The target is a YqcC-like domain-containing protein from Enterobacterales.

Target sequence: MTPEQLITQRLEQVEAVLREHDLWQSTPPDPSAFDSREPFCLDTLEPLQWLQWVLIPRMHALIAARHPLPQNFAVAPYYEVALVPDQPGVAPLLLTLRQLDALLKDAAV

Starting minibinder sequence: SLKNLSREERIEIHRLVRSFVKRAAAINEVARKQFEKKDETGALPAFDGEKVYKSMSPEERKKFDKDLEEIRKKLKKIGVDPEKILALFGIIPQ

In silico complex, binder last:
């Protein structure tokens, strides 16, 4: 499989984990929340909001446009700090995010 | 120890990590190249502290070691294990 296909599978798995555990949101954040100058919009978005409403759609859009993948990508450490480990869904989510980070590290050569 | 962090504590941890990495990038070419890579997703760039440290002059290492002790103190004050956080973000080896 291509790196893009593997990354798409991991993005789909992130969404599936969030949906399975009732963490996928139906209402988007206020549009002004996306104007943050902080990484992960950490001052305006909750961690799972940034994942669902920024990361997933942006990565799909980059792949669909045949844009180069991000070469210096690290998402999992943010979620390791941000999420409560024993909340249902968090363990499989963190595993999937670590796999996504590893794929992007490998693809950056 | 990461279980019961407040939102403000989680934000502070990320701001401390970013500040540390930015200071390393200000003095060292390997760190600067890692930090200056624009991320179209809005995530923090990955950091490889071992590679950075190996590339440093003795004077750069003195500053790095000083900055490392400062972030350790601040992380400990928040109530987290500094070594766990630093390893998690790639600042020190696993």

All structures and binding outcomes here come from computation, not measurement.

Problem: What does Lys37Gln, in the binder's helix 2, do to the starting design?

Solution: The mutation is computed to be favorable. Lysine rests against the target's Gln71, whereas glutamine contacts neighboring Asn72 and hydrogen-bonds to it. This pairing of neutral polar residues may explain the gain. The mutant becomes the template for further changes.

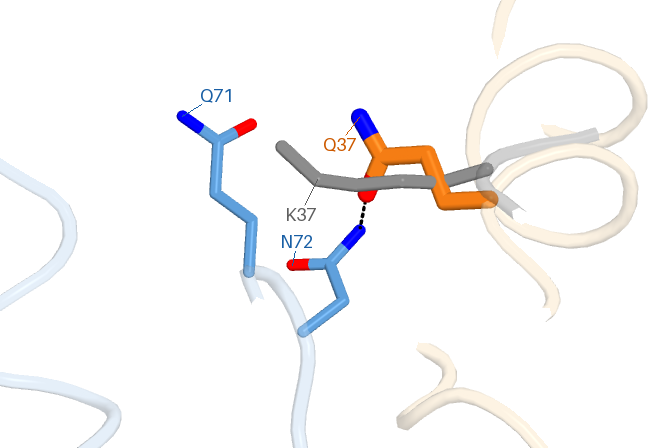
Lys37Gln beside target Gln71 and Asn72, with the old side chain gray, the new one orange and target residues blue. In every panel, a dashed line is a polar contact in that particular model; the text goes by what most predictions agree on, which may be fewer bonds.

Problem: How does Leu88Phe, in helix 5, compare with the template?

Solution: The modelled interaction gets much weaker. Leucine lies against the target's Pro77 and Glu80, but phenylalanine keeps only Glu80, and binder Arg10 loses its hydrogen bonds to the target backbone. The rigid ring may fit poorly and shift the binder. Leucine stays.

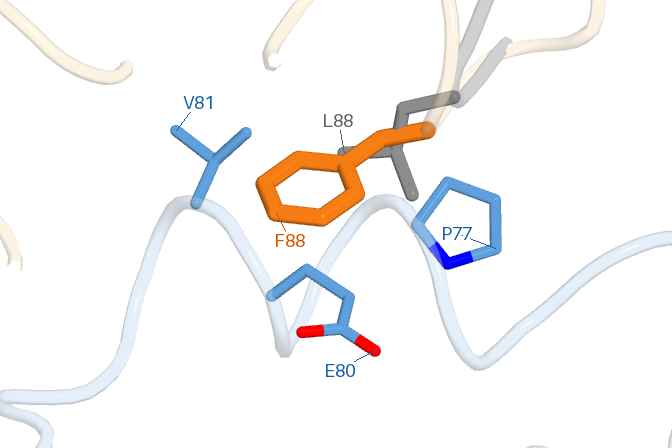
Leu88Phe with target Pro77, Glu80 and Val81.

Problem: What follows from Ala43Ile, in the loop after helix 2?

Solution: It is predicted to destabilize the complex. Alanine nestles against the target's Phe40 and Trp50, while isoleucine meets Leu55 and Phe73 instead. Binder Glu40 also loses its backbone hydrogen bond to target Arg58. The extra bulk probably displaces the loop, and alanine is kept.

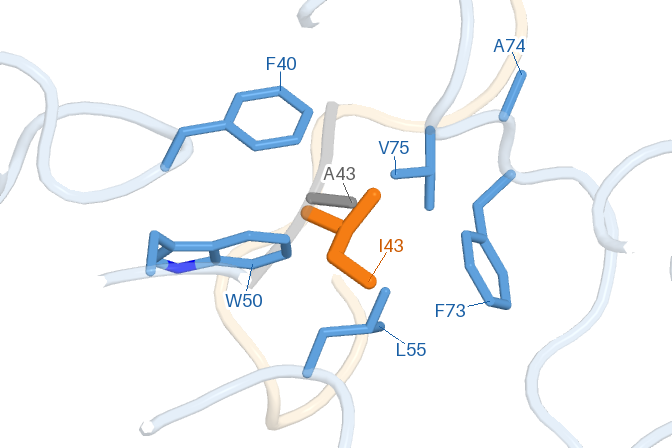
Ala43Ile among target Phe40, Trp50, Leu55 and Phe73.

Problem: How does Thr41Val, in helix 2, fare?

Solution: It is computed to be unfavorable and is dropped. Valine resembles threonine in shape and still touches the target's Leu55, Met59 and Phe73, but the hydrogen bond from this position's backbone to target Arg58 disappears. Losing touch with Arg58 may be the cost.

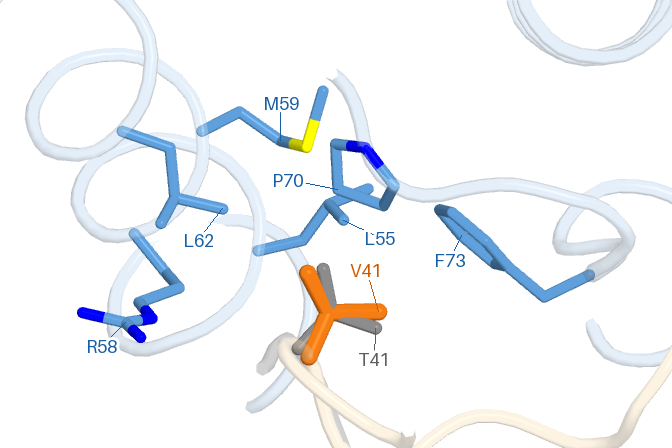
Thr41Val near target Leu55, Arg58, Met59 and Phe73.

Problem: What happens with Arg7Val/Arg15Asn, both in helix 1?

Solution: The pair is predicted to destabilize the complex greatly, so the template stands. Arg7 forms a salt bridge with target Glu46, while Arg15 only grazes the target's Glu38, Leu42 and Asp43. Neither replacement holds a lasting contact. Removing positive charge near acidic residues is a likely cause, though this mutant cannot apportion the loss.

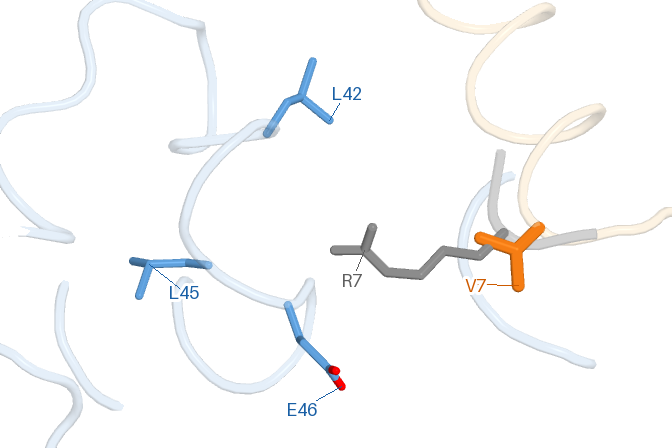
Arg7Val with target Leu42, Leu45 and Glu46.

Problem: What is the effect of Ala46Arg/Phe89Tyr, in the loop and helix 5?

Solution: The modelled interaction becomes far weaker. Arginine keeps alanine's backbone hydrogen bond with target Asn72 and additionally reaches the target's Phe73, Asp101 and Lys105. Tyrosine retains target Pro77 but loses Val81, as does binder Arg10. The added contacts apparently fail to offset the losses. Neither mutation is kept.

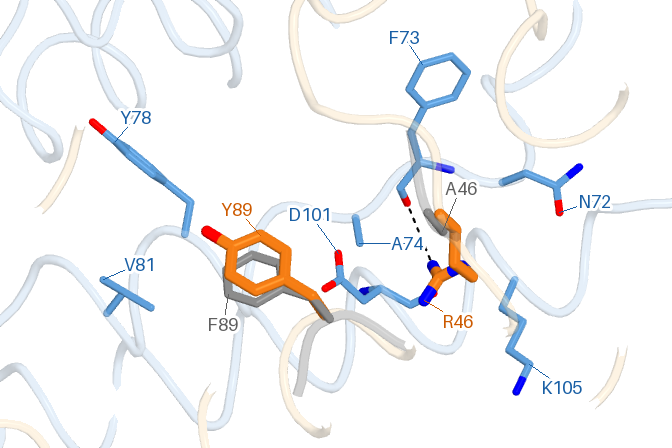
Ala46Arg/Phe89Tyr with target Asn72, Phe73, Val81, Asp101 and Lys105.

Problem: What does Arg7Pro do in helix 1?

Solution: It is computed to be strongly unfavorable. The salt bridge to target Glu46 vanishes, and proline makes no persistent contact in its place. Proline can also distort a helix, but the lost charge pair is an explanation shared with the valine mutant. Arg7 remains.

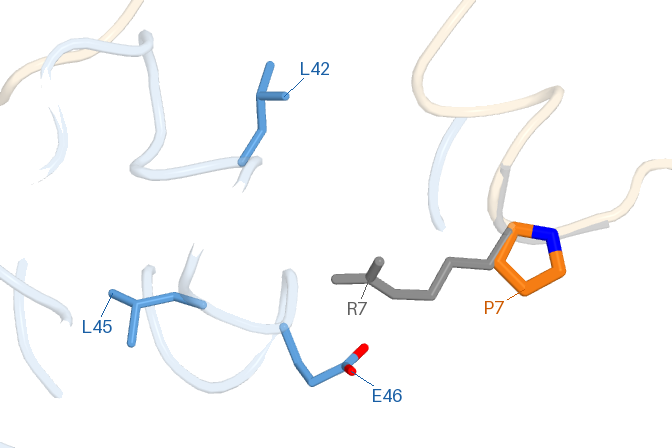
Arg7Pro beside target Leu42, Leu45 and Glu46.

Problem: How does the template respond to Arg10Lys, also in helix 1?

Solution: The modelled interaction gets weaker. Arginine hydrogen-bonds to the target backbone at Val81 and Leu83 and touches Val81, Ala82 and Val84. Lysine bonds to the Ala82 backbone instead and loses Val84. Arginine's forked head seems to matter beyond its charge, and it is retained.

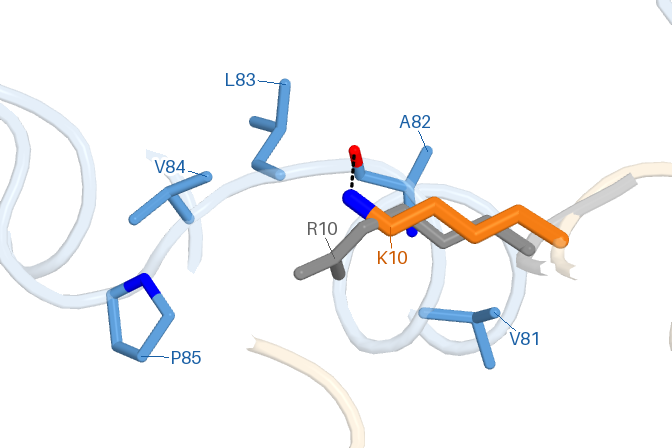
Arg10Lys with target Val81, Ala82, Leu83 and Val84.

Problem: What comes of Arg18Tyr/Thr41Met, in helices 1 and 2?

Solution: This mutant is predicted to stabilize the complex and becomes the template. Tyrosine sits against target Pro39, as arginine does. Methionine gives up target Leu55 and the hydrogen bond to Arg58, but lies against the target's Arg58, Met59, Pro70 and Phe73. Its flexible chain may suit this largely nonpolar patch, although either mutation could supply the gain.

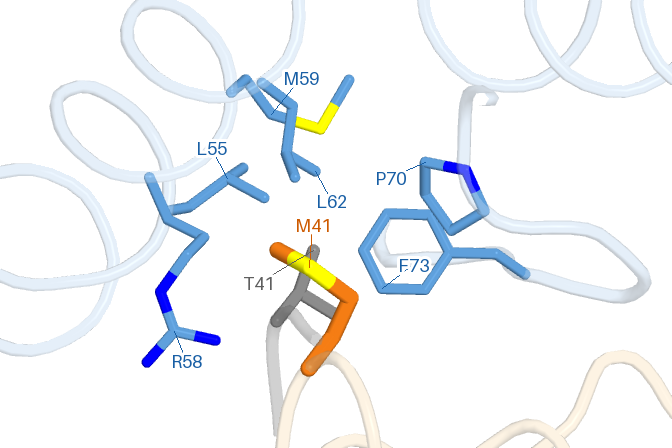
Thr41Met among target Arg58, Met59, Pro70 and Phe73.

Problem: How does Ala46Leu/Phe89Tyr, in the loop and helix 5, perform?

Solution: It is computed to be highly unfavorable and is set aside. Leucine preserves alanine's contacts with target Asn72 and Phe73. Tyrosine loses target Tyr78, and binder His14 loses target Val81 and Ala82. Both mutants containing Phe89Tyr fare badly, which casts suspicion on the added hydroxyl without isolating it.

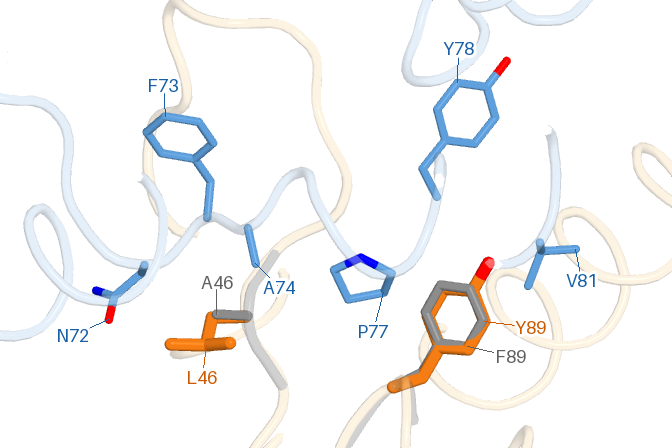
Ala46Leu/Phe89Tyr near target Asn72, Phe73, Pro77, Tyr78 and Val81.

Problem: What about Arg10Val/Tyr18Met, both in helix 1?

Solution: The pair is predicted to destabilize the complex, leaving the template unchanged. Methionine maintains the contact with target Pro39. Valine still touches the target's Val81 and Ala82, but its side chain cannot hydrogen-bond to the backbone. This fits the lysine result, though Tyr18Met may contribute.

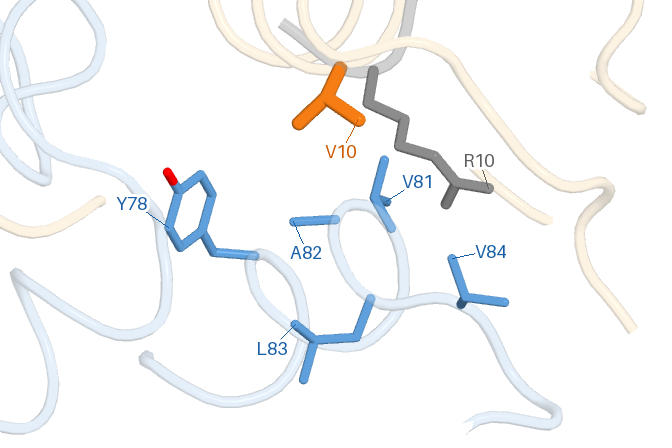
Arg10Val with target Val81, Ala82, Leu83 and Val84.

Problem: What does the loop mutation Leu44Tyr bring?

Solution: The modelled interaction weakens, and leucine stays. Both side chains lie against the target's Pro39 and Phe40, so the contacts do not explain the difference.

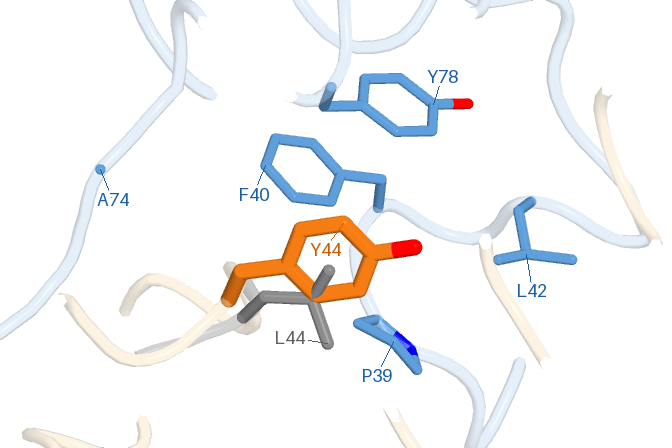
Leu44Tyr beside target Pro39 and Phe40.

Problem: How does Gln37Phe/Glu40Lys, in helix 2, compare?

Solution: It is computed to be roughly neutral and is not adopted. Phenylalanine trades target Asn72 for Pro70, Gln71 and Phe73. Lysine only brushes target Arg58, without the backbone hydrogen bond that glutamate makes. New packing may balance lost polar contacts.

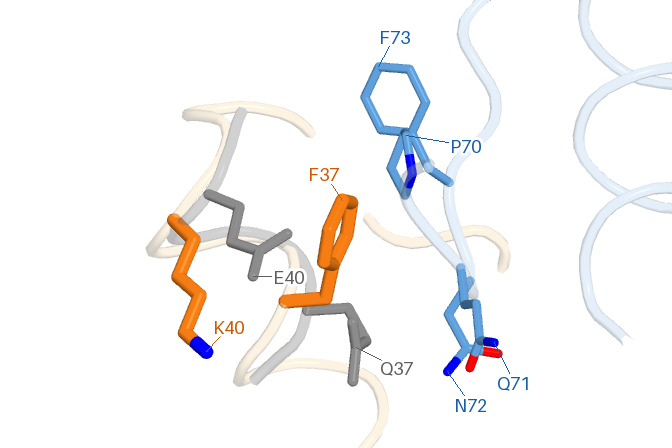
Gln37Phe/Glu40Lys with target Pro70, Gln71, Asn72 and Phe73.

Problem: What results from Ala43Leu/Leu88Lys, in the loop and helix 5?

Solution: The mutant is computed to be unfavorable, and the template holds. Leu43 keeps alanine's contacts with the target's Phe40, Trp50 and Phe73, while Lys88 adds a salt bridge to target Glu80 and a contact with Val81. However, binder Gln34 loses its backbone hydrogen bond to target Asn72. Crowding at position 43 would agree with Ala43Ile, but either mutation could be responsible.

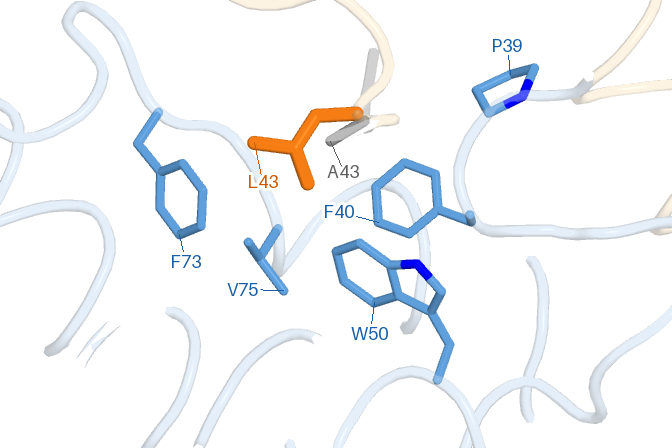
Ala43Leu among target Phe40, Trp50 and Phe73.

Problem: What happens with Lys38Ala/Ala46Val, in helix 2 and the loop?

Solution: The modelled interaction gets stronger, making this the template. Lys38 has no stable partner, and alanine only skims target Asn72. Valine exchanges position 46's contacts with target Asn72 and Phe73, including a backbone hydrogen bond, for Ala74 and Pro77. A compact nonpolar group plausibly suits those residues, though the two mutations' effects are not separated.

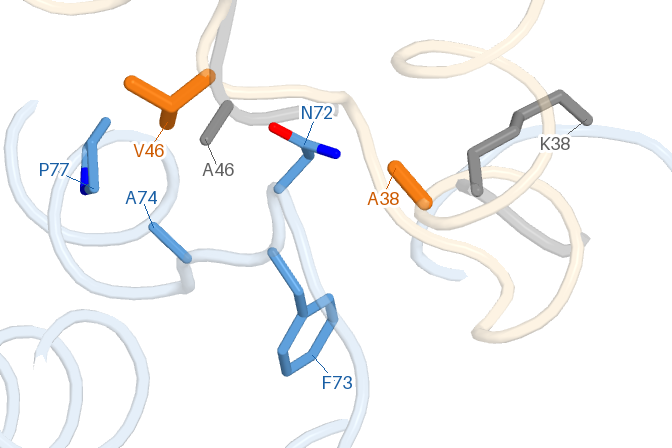
Lys38Ala/Ala46Val with target Asn72, Phe73, Ala74 and Pro77.

Problem: What is the effect of Gln34Leu, in helix 2?

Solution: The modelled interaction is essentially unchanged, and glutamine stays. Either residue touches target Asn72. Binder Val46 regains the backbone hydrogen bond with Asn72 but loses target Pro77, changes that may cancel.

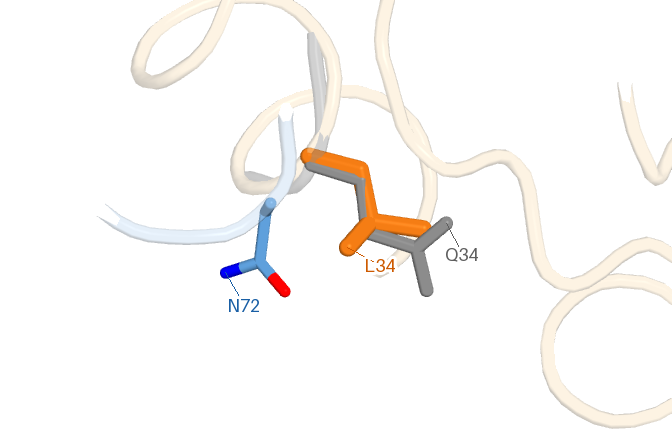
Gln34Leu beside target Asn72.

The best design carries Arg18Tyr/Lys37Gln/Lys38Ala/Thr41Met/Ala46Val. Its interface is modelled with confidence, and its predicted interaction is much stronger than the starting design's.

Final sequence: SLKNLSREERIEIHRLVYSFVKRAAAINEVARKQFEQADEMGALPVFDGEKVYKSMSPEERKKFDKDLEEIRKKLKKIGVDPEKILALFGIIPQ

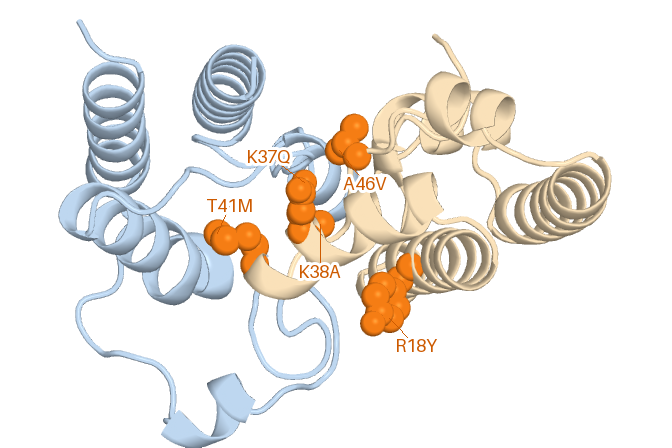
The whole final complex, with the target pale blue, the binder pale orange and side chains that differ from the start as orange spheres.

What does this target want from a binder? In helix 1, the predictions favor arginine at position 7 to pair with target Glu46, and at position 10 to hydrogen-bond to the target backbone at Val81 and Leu83. In helix 2, they favor glutamine over lysine at 37, beside target Asn72. The loop does best with a small alanine at 43 and leucine at 44 against target Phe40, and helix 5 with nonpolar Leu88 and Phe89 around target Pro77. A flexible methionine at 41 and a compact valine at 46 are also favored, though only as tested alongside Tyr18 and Ala38, respectively.

The predictions argue against replacing Arg7 or Arg10, enlarging Ala43, or placing valine at 41, tyrosine at 44, phenylalanine at 88 or, less certainly, tyrosine at 89.